The starting design was a 124-residue nanobody (VHH) directed at a FecR domain-containing protein from Sphingomonadaceae. All structures and changes in binding described here were computed, and none was confirmed by measurement.

Target: MLSFDQAKLADVAAEFNRYNDHKLVIADSNAAAIRIGGTFQASNVQVFARLLRDAYGLRIDRMGDEVTISS

Starting design: QVQLVESGGGLVQTGDSLRLSCAASGRTSSDYAMGWFRQAPGKERELVAAILSSSGNPYYADFAKGRFTISRDNAKNMLYLRMSSLKPEDTAVYYCAAIPRDAVTLVPDSVDYWGQGTQVTVSS

In silico complex, binder last:
Amino acid sequence: MLSFDQAKLADVAAEFNRYNDHKLVIADSNAAAIRIGGTFQASNVQVFARLLRDAYGLRIDRMGDEVTISS
Amino acid sequence: QVQLVESGGGLVQTGDSLRLSCAASGRTSSDYAMGWFRQAPGKERELVAAILSSSGNPYYADFAKGRFTISRDNAKNMLYLRMSSLKPEDTAVYYCAAIPRDAVTLVPDSVDYWGQGTQVTVSS
């Protein structure tokens, strides 16, 4: 389980990348600075990516083993 | 050390196409994703496109989608950016960039090596 209290998305992505084969990559500064709070399963990056799309309106591009996030 | 040298910039008109080249020298190992950034006067550098290291698939910023094509020739150690349907808003200095393979962000602070840049000017 990963818990965050208003952490920058860039830092949140780095933590998920320690536990997942599909790596998160943040493609712009606006997305990198978004603050994230909550508790997530460390190994379930797909649920987290869906939250980013649905709640934050971010674009999620899956390219093989990389998931690119942009605003 | 990696050295990057851009070329192919110039003055063009709205609607024109242009191909930028980036010659890499030194060891361009698998340790680096390669990309293009641009900086318009008075603005911060922004990502245009990158070739992501694991898949070789391109990523494009929204303004570049459908107009720009990034490609890489490993045999020649060259990175290219074909720009079509150019607009005055594309006027900027364009920089070739080497980004660590394990970088989490594709922002200027993540770049290990920059080229000196090539000016692209698009007149109306």
């Amino acid at each position: 389980m990963l818990s965050f209290d208003q952490a920058k998305l860039a830092d949140v992505a780095a933590e998920f990348n320690r536990y997942n084969d599909h790596k998160l990559v943040i493609a712009d500064s606006n997305a990198a600075a978004i603050r994230i709070g909550g508790t997530f399963q460390a190994s379930n990056v797909q649920v987290f990516a869906r939250l980013l799309r649905d709640a934050y309106g971010l674009r999620i591009d899956r390219m093989g083993d990389e998931v690119t996030i942009s605003s | 050390q990696v050295q990057l040298v851009e070329s192919g910039g110039g003055l063009v008109q709205t609607g024109d196409s242009l191909r930028l080249s980036c010659a890499a020298s030194g060891r361009t190992s698998s340790d680096y994703a390669m990309g293009w950034f641009r900086q318009a006067p008075g603005k911060e550098r922004e990502l245009v496109a990158a070739i992501l290291s694991s898949s070789g698939n391109p990523y494009y910023a929204d303004f570049a989608k459908g107009r720009f094509t990034i490609s890489r020739d490993n045999a020649k150690n060259m990175l290219y950016l074909r720009m079509s349907s150019l607009k005055p808003e594309d006027t900027a200095v364009y920089y070739c960039a080497a980004i660590p393979r394990d970088a989490v962000t594709l922002v200027p602070d993540s770049v290990d090596y920059w080229g000196q840049g090539t000016q692209v000017t698009v007149s109306s």

Residues are numbered sequentially along each chain, without an antibody numbering scheme. The binder's CDR3 lay along the target strand containing Ile26, with which Val104 and Leu106 formed backbone hydrogen bonds. Val104 also rested against the target's helical Ala13 and Ala14, Thr105 against Ile26, Leu106 against Val25 and Ala27, and Val107 against the loop residue Asp28.

CDR2 covered a neighboring patch. The binder's Leu52 and Ser54 met target Glu66, Asn57 touched Met63, and Tyr59 lay over Ala27 and Thr68 while hydrogen-bonding to Ser70. In the framework, Asp62 formed a salt bridge with target Arg59, which also had the like charge of binder Lys65 nearby. This design was the first template, meaning the best design so far, from which each mutant was made and against which it was judged.

Adding N57R to the binder was predicted to make binding weaker. Asn57, in CDR2, had rested on the target's Met63. Arginine is longer and positively charged, but the mutant could not be placed on the target with confidence, so its contacts offered no explanation. The starting design remained the template.

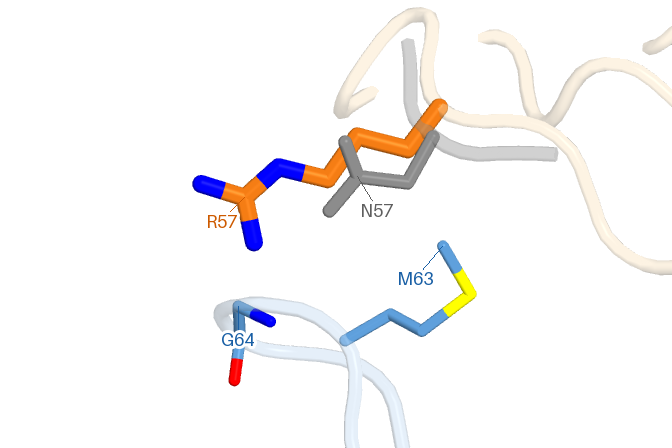
N57R near target Met63 and Gly64, with the old side chain in gray, the new one in orange and target residues in blue. In every panel, a dashed line is a polar contact in that particular model; the text counts only contacts that most of the models share.

Predicted binding by the Y59F/T105M mutant trailed that of the template. Phenylalanine kept the ring of Tyr59 but lacked the hydroxyl for a hydrogen bond to target Ser70. Methionine put a long, flexible chain where the compact Thr105 had met target Ile26. No reliable complex emerged, and either replacement could have been responsible. Both were dropped.

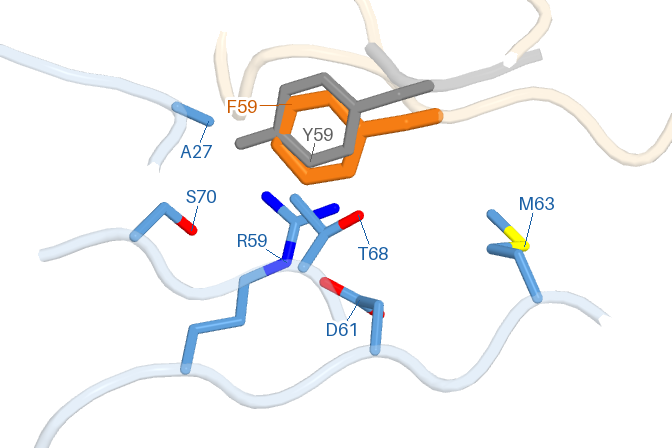
Y59F with target Ala27, Arg59, Asp61, Met63, Thr68 and Ser70.

V107D pushed predicted binding downward. Val107 had offered a small nonpolar surface to the target's Asp28, and the replacement would have brought two negative charges together. Repulsion was a plausible cause, although the mutant's position was too uncertain to show it. Valine stayed.

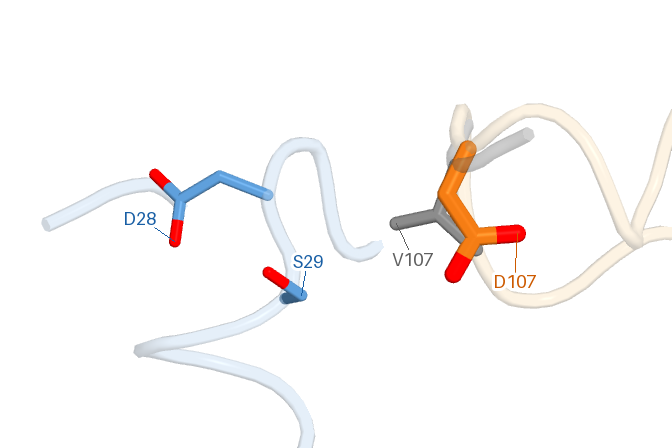
V107D beside target Asp28 and Ser29.

In this binder, N57F did not appreciably alter computed binding. The phenyl ring kept the contact that Asn57 had made with target Met63 and extended it to Gly64, while the binder's Val107 picked up target Ser29. The position evidently had room for a large side chain, but the added contact brought no clear benefit, and the template was unchanged.

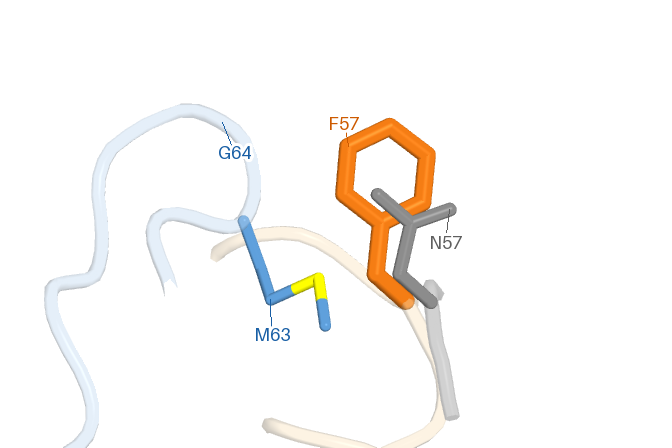
N57F beside target Met63 and Gly64.

N57R and V107L, when placed together in the template, favorably shifted predicted binding. Arg57 retained the contact with target Met63 and added a hydrogen bond to the backbone of Arg62. Leu107 reached both Asp28 and Ser29 of the target, where valine had reached only Asp28, and the binder's Val104 gained a contact with Ala10.

Because N57R alone had fared worse, the leucine appeared to make the difference, perhaps by seating the end of the CDR3 segment more fully. V107L was not tried alone, so whether arginine helped in its company remained open. This mutant became the template.

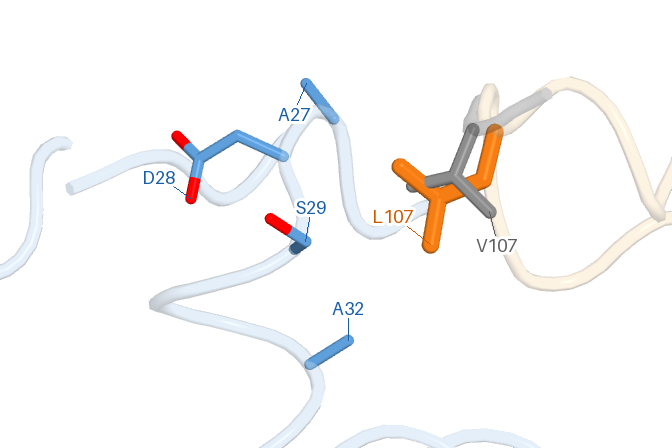
V107L with target Ala27, Asp28, Ser29 and Ala32.

Introduced into the new template, L52F and R57T produced essentially no net change in modelled binding. Leu52 had touched only Glu66 on the target, whereas the larger Phe52 also reached Val25 and Met63. Thr57 stayed against Met63 but lost arginine's hydrogen bond to the Arg62 backbone. A gain and a loss may have cancelled, or neither may have mattered much. The pair was not kept.

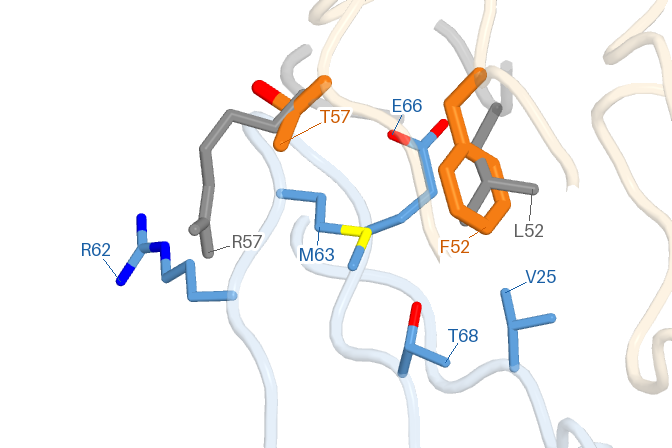
L52F and R57T with target Val25, Arg62, Met63, Glu66 and Thr68.

Adding Y59S and L106K was expected to make binding much weaker. In this template, Tyr59 spread across the target's Ala27, Met63 and Thr68, a surface that serine was too small to cover. Leu106 sat on the nonpolar Val25 and Ala27, where lysine would have introduced a charge. The mutant had no dependable binding geometry, and the damage could not be assigned to either replacement. Both were discarded.

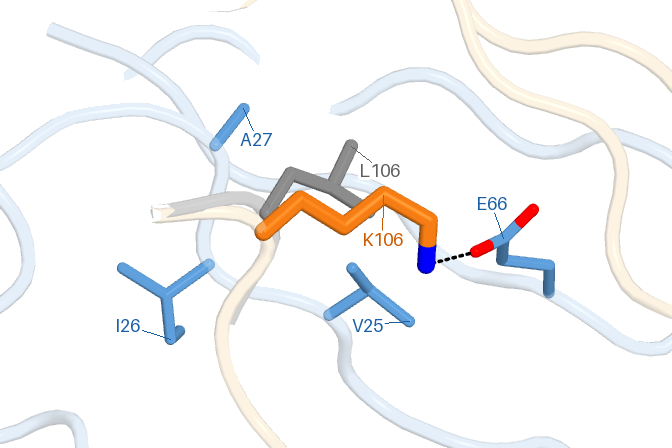
L106K with target Val25, Ile26, Ala27 and Glu66.

Computed binding by the V104W/L107I mutant fell short of the template's. Trp104 preserved the backbone hydrogen bond with target Ile26, but its ring lay against Asn17, Lys23 and Val25 and gave up valine's contacts with Ala10, Ala13 and Ala14. Ile107 touched the same target residues as leucine had. In CDR2, Ser55 gained hydrogen bonds to target Glu66, while Arg57 lost its bond to Arg62.

The simplest inference was that tryptophan did not fit the small space beside the helix alanines, though a contribution from isoleucine could not be excluded. The template was retained.

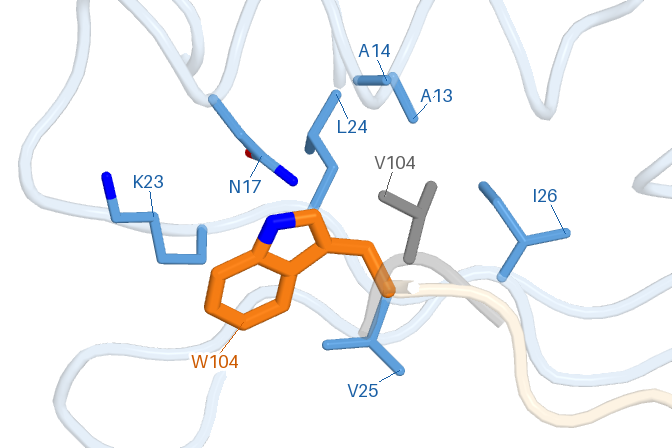
V104W among target Ala13, Ala14, Asn17, Lys23, Leu24, Val25 and Ile26.

The pair V104L and T105N drove predicted binding sharply downward. Val104 and Thr105 both branch at the beta carbon, a shape that favors the extended backbone needed to pair with a strand such as the one carrying target Ile26. Both replacements removed that branch, and leucine also added bulk beside the target helix. These were only possible causes, since no trustworthy complex was obtained. Neither was carried forward.

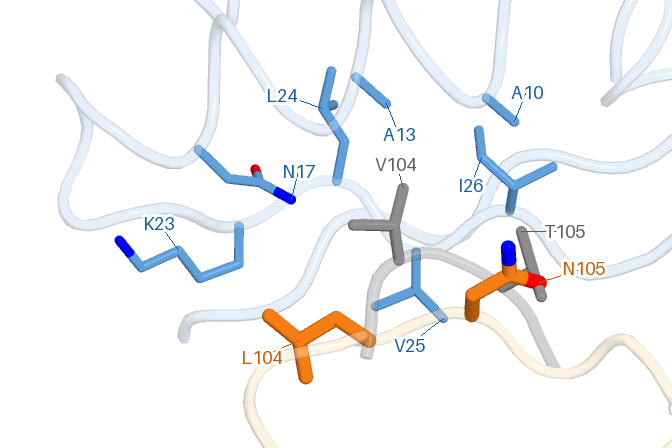
V104L and T105N with target Ala10, Ala13, Asn17, Lys23, Leu24, Val25 and Ile26.

In this binder, A103V with L107D greatly reduced expected binding. Ala103 had only grazed the target's Val25, whereas Leu107 had lain against Asp28 and Ser29. The mutant could not be positioned reliably. Its poor showing agreed with the earlier result for aspartate at 107 and again suggested a charge conflict with Asp28, though the share due to Val103 was unknown. The template stood.

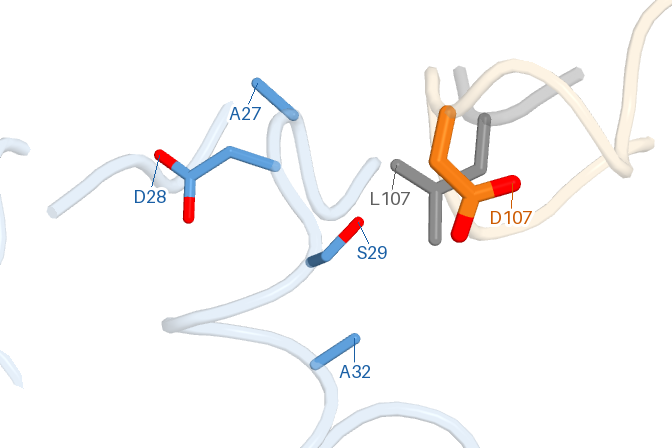
L107D with target Ala27, Asp28, Ser29 and Ala32.

T105Y and L106D, when placed in the template, shifted predicted binding very unfavorably. Tyrosine put a large ring where threonine had met target Ile26. Aspartate replaced the leucine covering target Val25 and Ala27, and burying a carboxylate against such side chains is generally costly. Either could have disturbed the strand pairing, but the model gave no settled arrangement to inspect. Both were set aside.

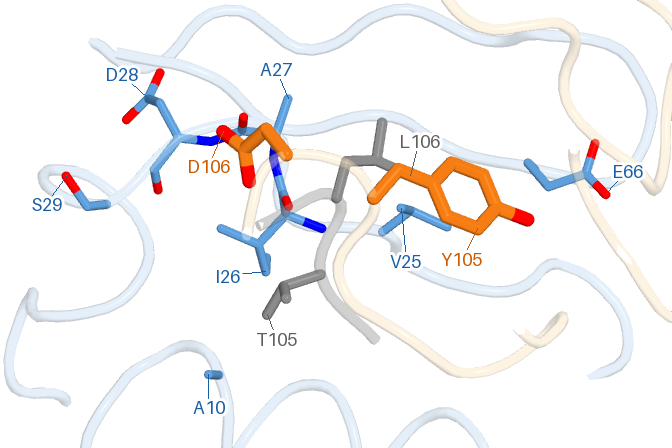
T105Y and L106D, with the mutant laid onto the template's pose, near target Ala10, Val25, Ile26, Ala27, Asp28, Ser29 and Glu66.

Introduced into the template, S53G and V104M produced a large loss in computed binding. Ser53 had been hydrogen-bonding to target Glu66, and glycine removed its hydroxyl and probably loosened CDR2. Methionine was longer than the valine that had fitted against the target's helix alanines. Without a credible complex the effects could not be separated, although this was another poor result with a larger residue at 104. The mutant was not kept.

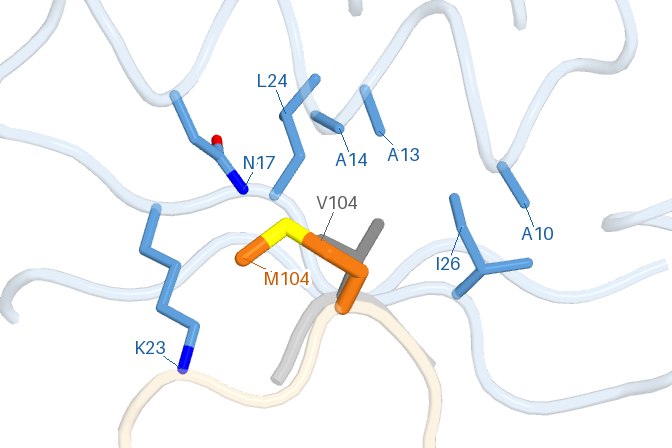
V104M with target Ala10, Ala13, Ala14, Asn17, Lys23, Leu24 and Ile26.

Adding G56S was predicted to make binding tighter. Gly56, in CDR2, had scarcely reached the target's Met63. Ser56 lay against that residue and formed hydrogen bonds to its backbone and to Glu66. A small polar side chain seemed well suited to this spot, where it could reach nearby acceptors without crowding them. As the only replacement, it accounted for the gain, and the mutant became the template.

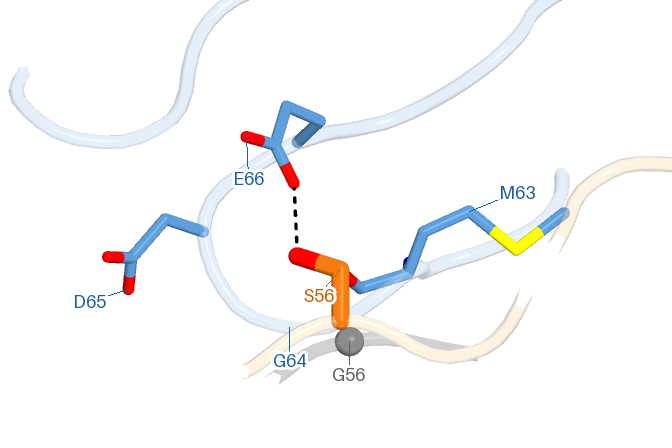
G56S with target Met63, Gly64, Asp65 and Glu66.

Modelled binding by the T105L mutant lagged far behind that of the template. Thr105 had rested on target Ile26, between the two binder residues that paired with its backbone. Leucine might have seemed a natural partner for isoleucine, yet the mutant found no convincing position on the target. This single replacement suggested that threonine's compact shape, its hydroxyl or both mattered more than added nonpolar surface. Threonine was retained.

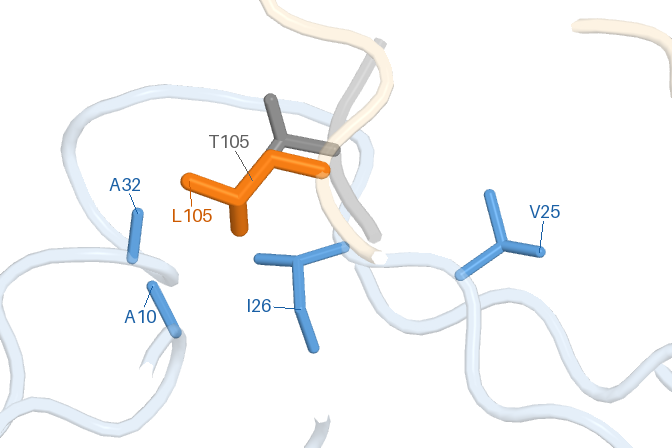
T105L with target Ala10, Val25, Ile26 and Ala32.

Together, S54R and D112A pushed predicted binding upward. Ser54 no longer had a stable target contact in the template, whereas Arg54 lay against the target's Lys23 and Glu66 and made a backbone hydrogen bond to Glu66. Position 112, in CDR3, had no persistent contact before or after. CDR2 also rearranged its contacts: Ser56 lost those with target Met63 and Glu66, Ser55 took over the contact and hydrogen bond with Met63, and Leu52 reached Met63 too.

Arginine's long side chain was the more visible explanation, but both replacements made the binder more positive, and neither was tried alone. Both entered the template.

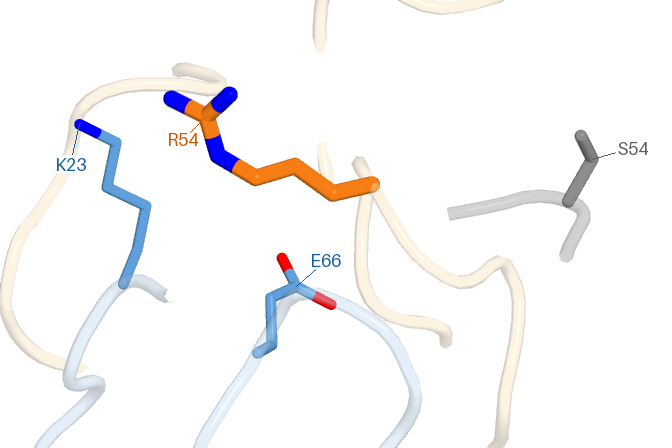
S54R with target Lys23 and Glu66, the previous binder laid onto the new pose.

In this binder, S55Y with T105V strongly reduced predicted binding. Ser55 had been hydrogen-bonding to the target's Met63 backbone and to Glu66, at a range probably too close for a tyrosine ring. Valine kept the branched shape of Thr105 beside target Ile26 but lacked its hydroxyl. No well-defined complex resulted, so either change could have caused the loss, and both were dropped.

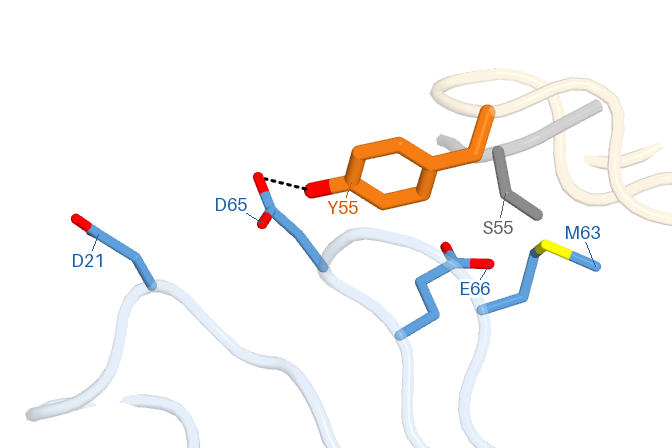
S55Y with target Asp21, Met63, Asp65 and Glu66.

The best design overall therefore carried S54R, G56S, N57R, V107L and D112A. It was predicted to bind far better than the starting design, with a confidently modelled interface.

Final design: QVQLVESGGGLVQTGDSLRLSCAASGRTSSDYAMGWFRQAPGKERELVAAILSRSSRPYYADFAKGRFTISRDNAKNMLYLRMSSLKPEDTAVYYCAAIPRDAVTLLPDSVAYWGQGTQVTVSS

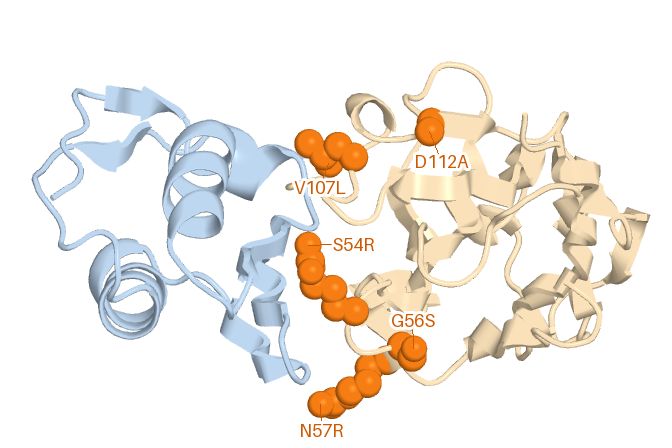
The final complex, with the target in pale blue, the binder in pale orange and side chains that differ from the start as orange spheres.

The predictions favored a binder whose CDR3 paired with the backbone of target Ile26 and presented closely fitted side chains: valine at 104 against the helix alanines, threonine at 105, and leucine at 106 over Val25 and Ala27. Leucine at 107, reaching Asp28 and Ser29, was preferred to valine alongside Arg57. Larger residues at 104, any substitute tried at 105, and charges at 106 or 107 appeared only in poorer mutants, though often with a second replacement.

In CDR2, the predictions favored small hydrogen-bonding residues at 55 and 56 near target Met63 and Glu66, and arginine at 54 when accompanied by Ala112. Tyr59 was best left covering target Ala27, Met63 and Thr68, while positions 52 and 57 seemed more tolerant. The salt bridge from framework Asp62 to target Arg59 was present in both the starting and final designs but was never tested. Overall, the modelled gains came with added reach around the CDR3 core, while the core from 104 to 106 was best left as it was.